Substitutions in a minibinder against Regulator of G-protein signaling 8

The target was Regulator of G-protein signaling 8.

Target sequence: MRTGQRQNKGMRTRLGCLSHKSDSCSDFTAILPDKPNRALKRLSTEEATRWADSFDVLLSHKYGVAAFRAFLKTEFSEENLEFWLACEEFKKTRSTAKLVSKAHRIFEEFVDVQAPREVNIDFQTREATRKNMQEPSLTCFDQAQGKVHSLMEKDSYPRFLRSKMYLDLLSQSQRRLS

Starting binder sequence: MARRSSSSSAKAAELAALERVYRRRLKRARRFFFENGGDPSDLDRMIERFLRQYEAQKAAIERQ

All structures and binding effects described here were predicted by computer, and none was measured in a laboratory.

The first mutant changed the binder's glutamate 14 to alanine and aspartate 42 to leucine. Glu14, in the first helix, had rested against target Asp122, and Asp42, in the second, against target Leu15. The pair was computed to be highly unfavorable, and the starting design remained the parent sequence. The mutant could not be placed reliably on the target, so there were no new contacts to explain the result.

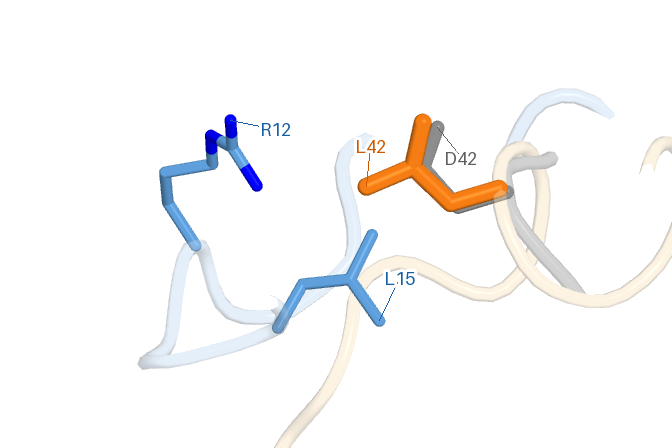
Aspartate 42 to leucine, overlaid on the earlier pose, with the old side chain gray, the new one orange, and target Arg12 and Leu15 blue. These views use one predicted model apiece and draw its polar contacts as dashes; the description keeps to bonds found in a majority of the models.

Next, leucine 18 went to threonine and phenylalanine 32 to methionine, both in the first helix. Leu18 had grazed target Asn120, while Phe32 lay against target Phe76. This mutant was expected to be a much weaker binder and was dropped. Its position was also uncertain. Losing the contact between two aromatic rings may have mattered, but that could not be separated from the change at position 18.

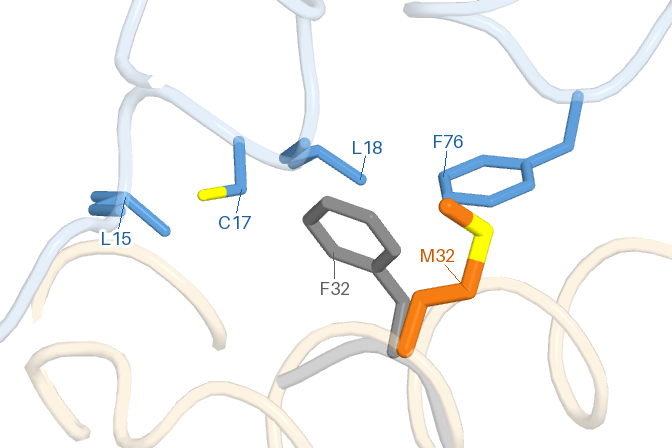
Phenylalanine 32 to methionine, overlaid on the earlier pose near target Leu15 and Phe76.

Another first-helix pair changed glutamate 14 to asparagine and phenylalanine 33 to tyrosine. The old residues had touched target Asp122 and Leu15, respectively. The modelled interface improved greatly, and both substitutions entered the parent sequence. In a shifted pose, Asn14 met target Asp122 and Phe123 and hydrogen-bonded to the Phe123 backbone, while Tyr33 lay against target Phe76. A neutral amide probably suited the acidic Asp122 better than another carboxylate did, although either substitution could have supplied the gain.

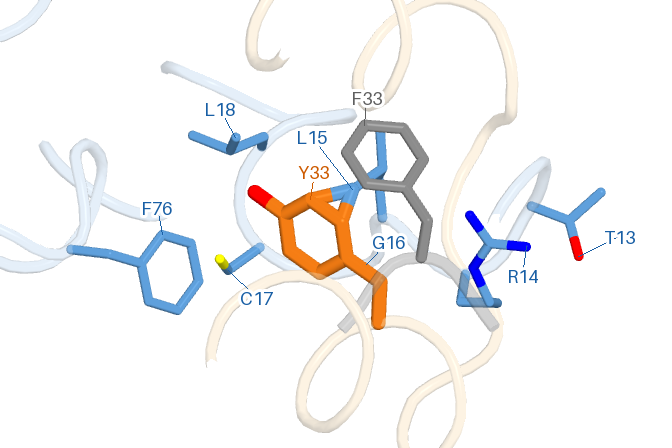
Phenylalanine 33 to tyrosine, with target Thr13 through Leu18 and Phe76.

Arginine 25 to tyrosine was then paired with leucine 43 to methionine. Arg25, in the first helix, had formed a salt bridge with target Glu79, touched target Phe76 and Ser77, and hydrogen-bonded to the Phe76 backbone. Leu43, in the second, had contacted target Leu15. The change was predicted to weaken binding severely. The binder adopted a different pose, with Met43 against target Leu151 and Asp155 and Tyr25 without a stable partner. Tyrosine has no positive charge, so it likely could not replace arginine beside an acidic patch.

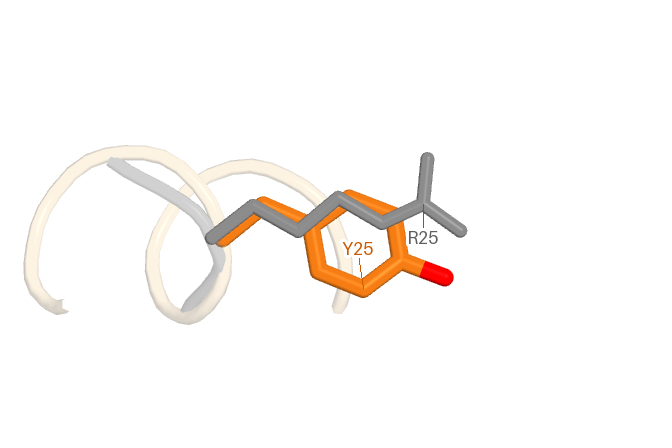
Arginine 25 to tyrosine, with the parent overlaid on the new pose.

The following mutant changed phenylalanine 32 to valine and phenylalanine 34 to glutamate, near the end of the first helix. Phe32 had leaned on target Phe76, whereas Phe34 had no lasting contact. Predicted binding was about the same, and the parent sequence was kept. After a shift, Val32 touched target Phe28 and Phe76, and Glu34 remained free. A smaller hydrophobic side chain apparently sufficed in this setting.

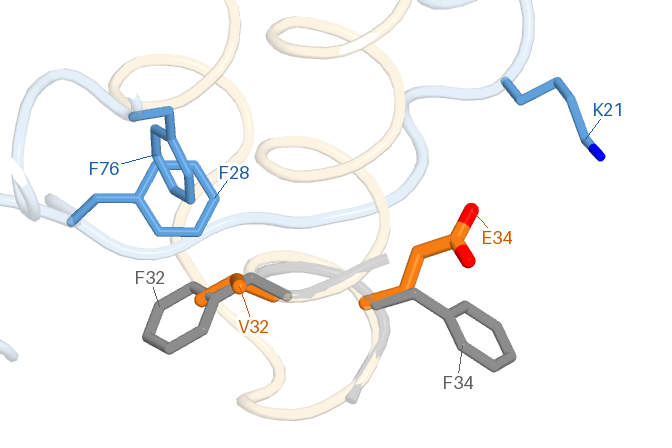
Phenylalanine 32 to valine and phenylalanine 34 to glutamate, overlaid in the new pose with target Lys21, Phe28 and Phe76.

Arginine 25 to tyrosine returned alongside glutamine 53 to glycine. Arg25 had engaged target Phe76, Ser77 and Glu79, and Gln53, in the second helix, had brushed target Asp155 and Arg159. The modelled interface deteriorated sharply. The binder sat differently, and neither new residue held on to the target. Two large losses sharing Tyr25 pointed toward the arginine's importance, though glycine may also have loosened the second helix.

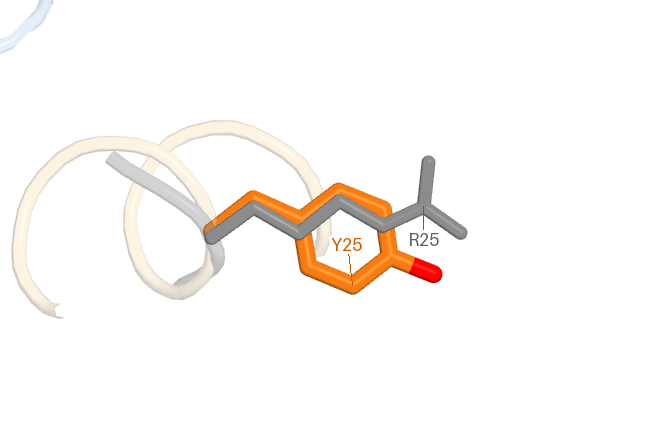
Arginine 25 to tyrosine, with the parent superimposed on this mutant's pose.

Arginine 30 to glutamate came with aspartate 39 to methionine. From the first helix, Arg30 had just reached target Met11 and Arg14, and from the connecting loop, Asp39 had skimmed target Ser19. The pair was computed to be roughly neutral and was not kept. The pose shifted and neither replacement made a persistent contact, suggesting that those light touches had contributed little.

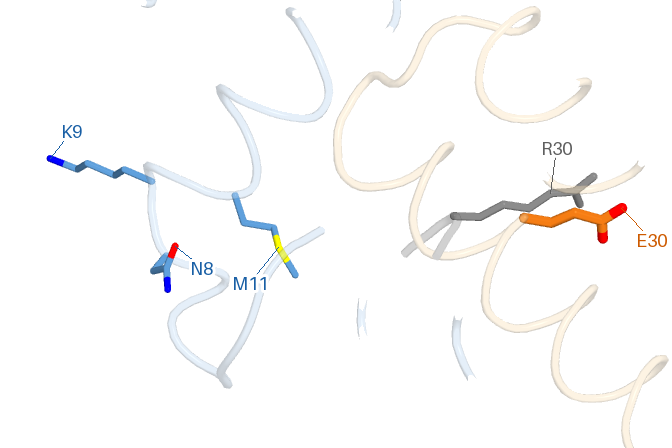
Arginine 30 to glutamate, near target Asn8, Lys9 and Met11.

In the second helix, arginine 49 went to alanine and glutamine 57 to phenylalanine. Arg49 had made a salt bridge with target Glu75, and Gln57 a hydrogen bond with target Asn120. The mutant was expected to be a stronger binder and became the parent sequence. With the pose shifted, Ala49 had no steady partner, but Phe57 settled against target Leu151 and Asp155. Covering the leucine with an aromatic ring may have outweighed the lost polar contacts, although neither substitution was tested alone.

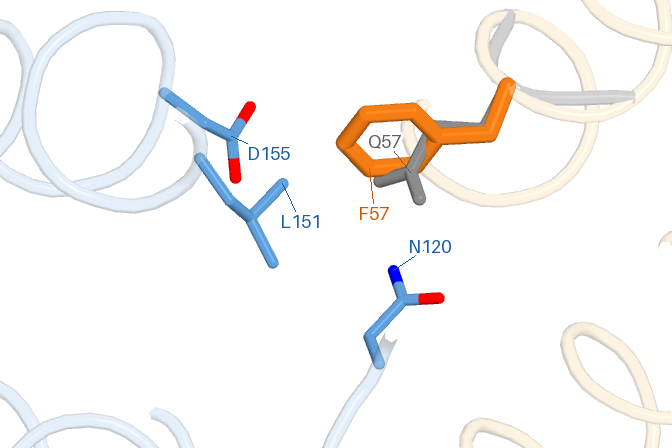
Glutamine 57 to phenylalanine, overlaid in the new pose with target Asn120, Leu151 and Asp155.

On this parent sequence, phenylalanine 32 to valine was combined with aspartate 39 to glutamate. Phe32 had contacted target Phe76, and Asp39 had lightly touched target His20. Together they were predicted to weaken binding greatly. The pose shifted, with Val32 still against target Phe76 and Glu39 unengaged. These contacts did not explain the size of the loss. Since Val32 had been tolerated earlier, its effect may have depended on the surrounding sequence.

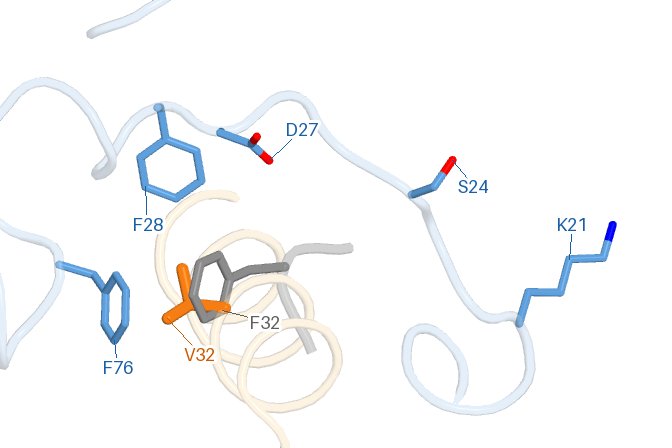
Phenylalanine 32 to valine, among target residues including Asp27, Phe28 and Phe76.

Alanine 10 to threonine and arginine 45 to proline altered one site in each helix. Ala10 had grazed target Phe123, and Arg45 had no regular partner. The computed effect was strongly unfavorable. Neither new residue engaged the target, and in the shifted pose binder Phe57 lost its contact with target Asp155. Proline cannot donate a backbone hydrogen bond, so it plausibly disturbed the helix carrying Phe57.

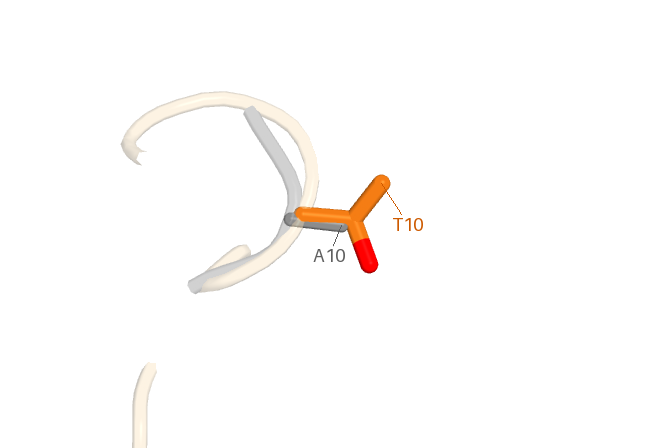
Alanine 10 to threonine, with the parent overlaid on the new pose.

Aspartate 42 to leucine was next tried with phenylalanine 50 to leucine, both in the second helix. Asp42 had brushed target Ser19 and His20, while Phe50 rested on target Glu75 and Phe76. Expected binding was essentially unchanged, so the parent sequence stayed. The pose shifted, leaving Leu42 free and Leu50 only just reaching target Glu75. The ring at position 50 therefore seemed dispensable, at least in this pairing.

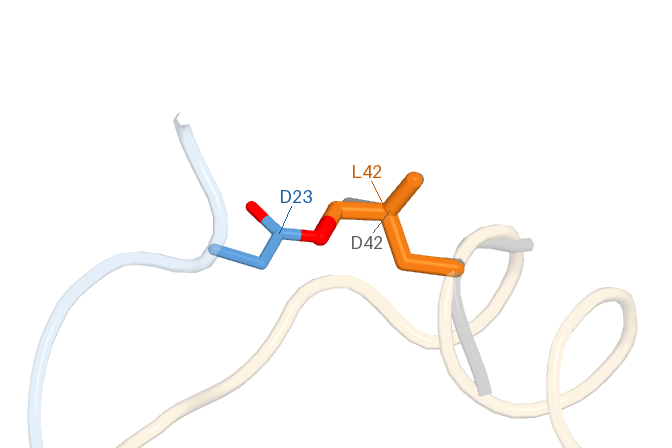
Aspartate 42 to leucine, overlaid in the new pose near target Asp23.

Alanine 17 to isoleucine, in the first helix, accompanied aspartate 39 to histidine. Ala17 had made glancing contact with target Glu118, Ile121 and Arg126, and Asp39 with target His20. The modelled interface held about level, and neither substitution was retained. Ile17 pressed against target Phe123 and Arg126, His39 found no stable partner, and binder Arg20 lost target Val113 as the pose shifted. The gained and lost packing may have cancelled out.

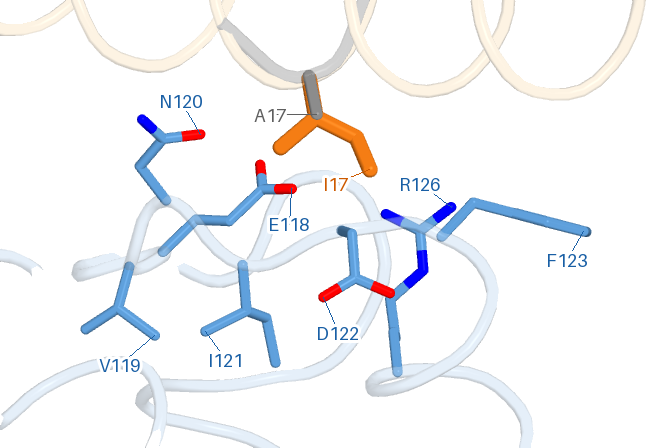
Alanine 17 to isoleucine, overlaid in the new pose with target Glu118 through Phe123 and Arg126.

Two more first-helix substitutions changed glutamate 19 to arginine and alanine 29 to glutamate. Glu19 had no sustained contact, and Ala29 had sat against target Phe76. A far weaker binder was expected. In a different pose, Arg19 touched target Phe76 and hydrogen-bonded to the backbone of target Lys73, while Glu29 was disengaged. A larger, charged residue probably fitted poorly where alanine had met the ring, and the new contacts did not appear to compensate.

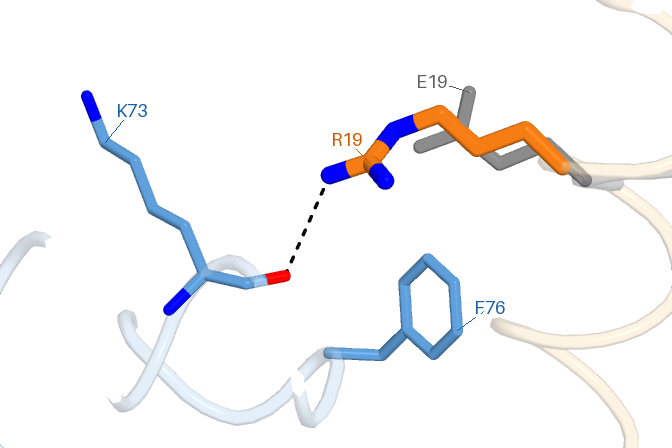
Glutamate 19 to arginine, overlaid in the new pose with target Lys73 and Phe76.

In the same helix, alanine 17 went to valine and arginine 23 to leucine. Ala17 had skimmed target Glu118, Ile121 and Arg126, and Arg23 had no consistent partner. This combination was computed to be very unfavorable. Val17 contacted target Arg126, and Leu23 stayed free. As the pose shifted, binder Arg24 gained a hydrogen bond to the backbone of target Glu118, binder Met46 met target Phe76, and binder Arg20 lost target Val113. That exchange offered no clear reason for the loss.

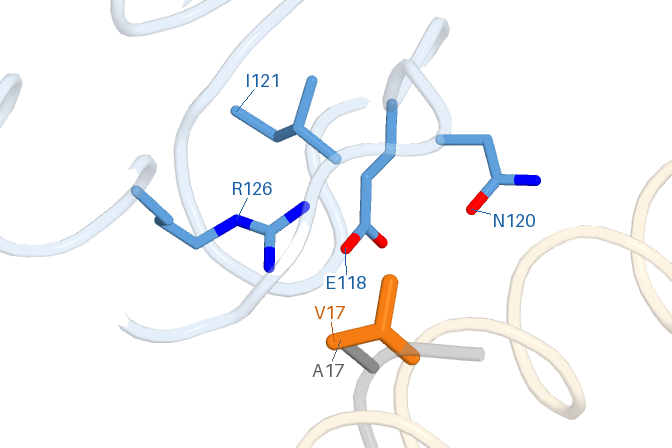
Alanine 17 to valine, with target Glu118, Asn120, Ile121 and Arg126.

Arginine 20 to glutamate was paired with methionine 46 to glutamine. Arg20, in the first helix, had touched target Val113 and Gln114 and formed a salt bridge with target Glu118, despite lying near the positive target Arg126. Met46, in the second, had grazed target Thr74 and Glu75. Binding was predicted to weaken drastically. The binder took another pose, in which neither replacement kept a contact. Reversing the charge beside Glu118 likely turned attraction into repulsion, though Gln46 may have contributed.

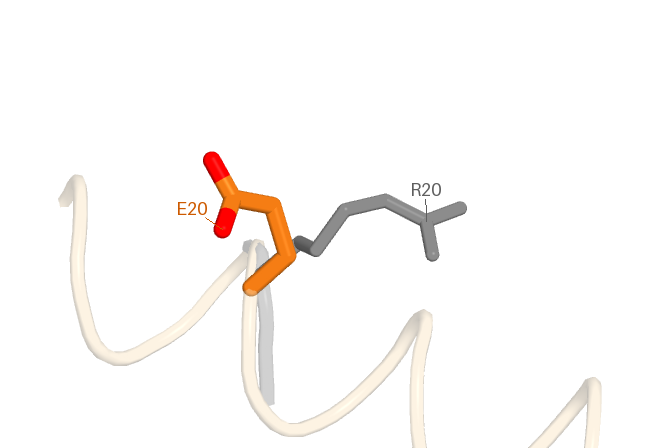
Arginine 20 to glutamate, with the parent overlaid on the new pose.

Leucine 26 to methionine and tyrosine 33 to glutamine changed two first-helix residues that had no steady target contact in the current parent sequence. The modelled interface deteriorated. The binder docked differently, with Met26 on target Phe76 and Gln33 unengaged. Tyr33 may have supported the binder's own shape, but the target contacts did not establish a cause.

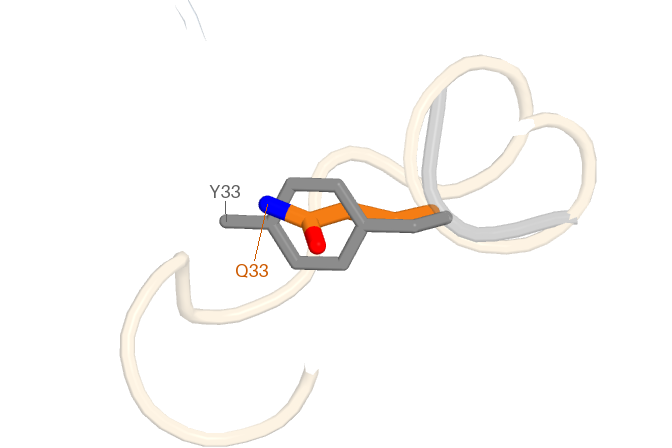
Tyrosine 33 to glutamine, with the parent overlaid on the new pose.

Tyrosine 33 to glutamine was also combined with glutamine 53 to aspartate. Tyr33 had lacked a stable target partner, while Gln53 had rested against target Arg159. The mutant was expected to be a much weaker binder. Its pose was different, and neither new residue made a lasting contact, despite aspartate's potential attraction to Arg159. Aspartate's short reach and poor fit in helices might have added to any cost of removing the tyrosine.

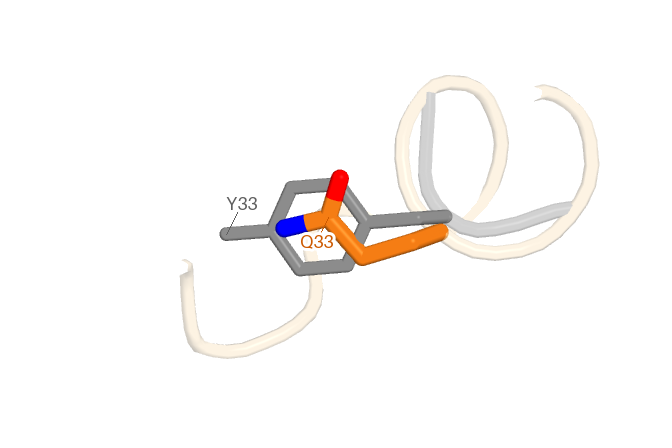
Tyrosine 33 to glutamine, with the parent superimposed on this mutant's pose.

The best design overall carried glutamate 14 to asparagine, phenylalanine 33 to tyrosine, arginine 49 to alanine and glutamine 57 to phenylalanine. It was expected to be a much stronger binder than the starting design, and its interface was modelled with confidence.

Final binder sequence: MARRSSSSSAKAANLAALERVYRRRLKRARRFYFENGGDPSDLDRMIEAFLRQYEAFKAAIERQ

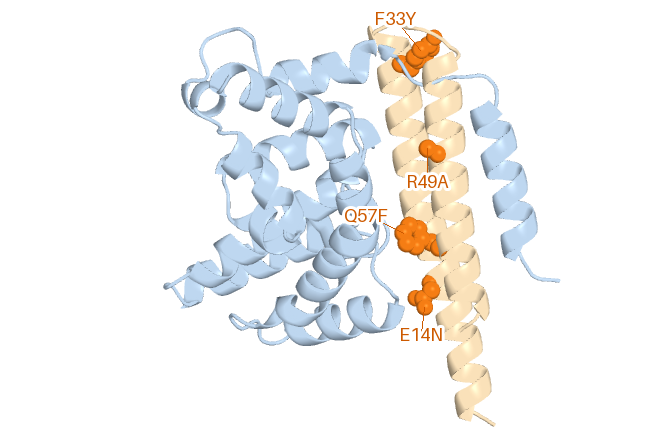
The final complex, with the target pale blue, the binder pale orange, and side chains that differ from the start as orange spheres.

The predictions favored a binder whose first helix offered arginines to the target's acidic residues: Arg20 to target Glu118, Arg25 to target Glu79, and Arg28 to target Glu78 and Glu79. Around target Phe76, they favored a nonpolar surface, formed by the binder's small Ala29 and larger Phe32 and Phe50. Leucine was tolerated at position 50 in one pairing, while smaller residues at position 32 were unreliable.

Toward the edges of the interface, the favored design placed a neutral amide, Asn14, by target Asp122 and Phe123, an aromatic Phe57 on target Leu151 and Asp155, and Gln53 against target Arg159. Binder Ala13 and Val21 rested on target Phe123 and Asn120, respectively, and binder Arg30 and Ile47 on target Leu15.

The predictions disfavored mutants that removed the positive charge at binder position 20 or 25, put an acid at 29, replaced Tyr33 with glutamine, or introduced proline at 45 or glycine or aspartate at 53. Because substitutions always came in pairs, each of these single-position preferences remained an inference.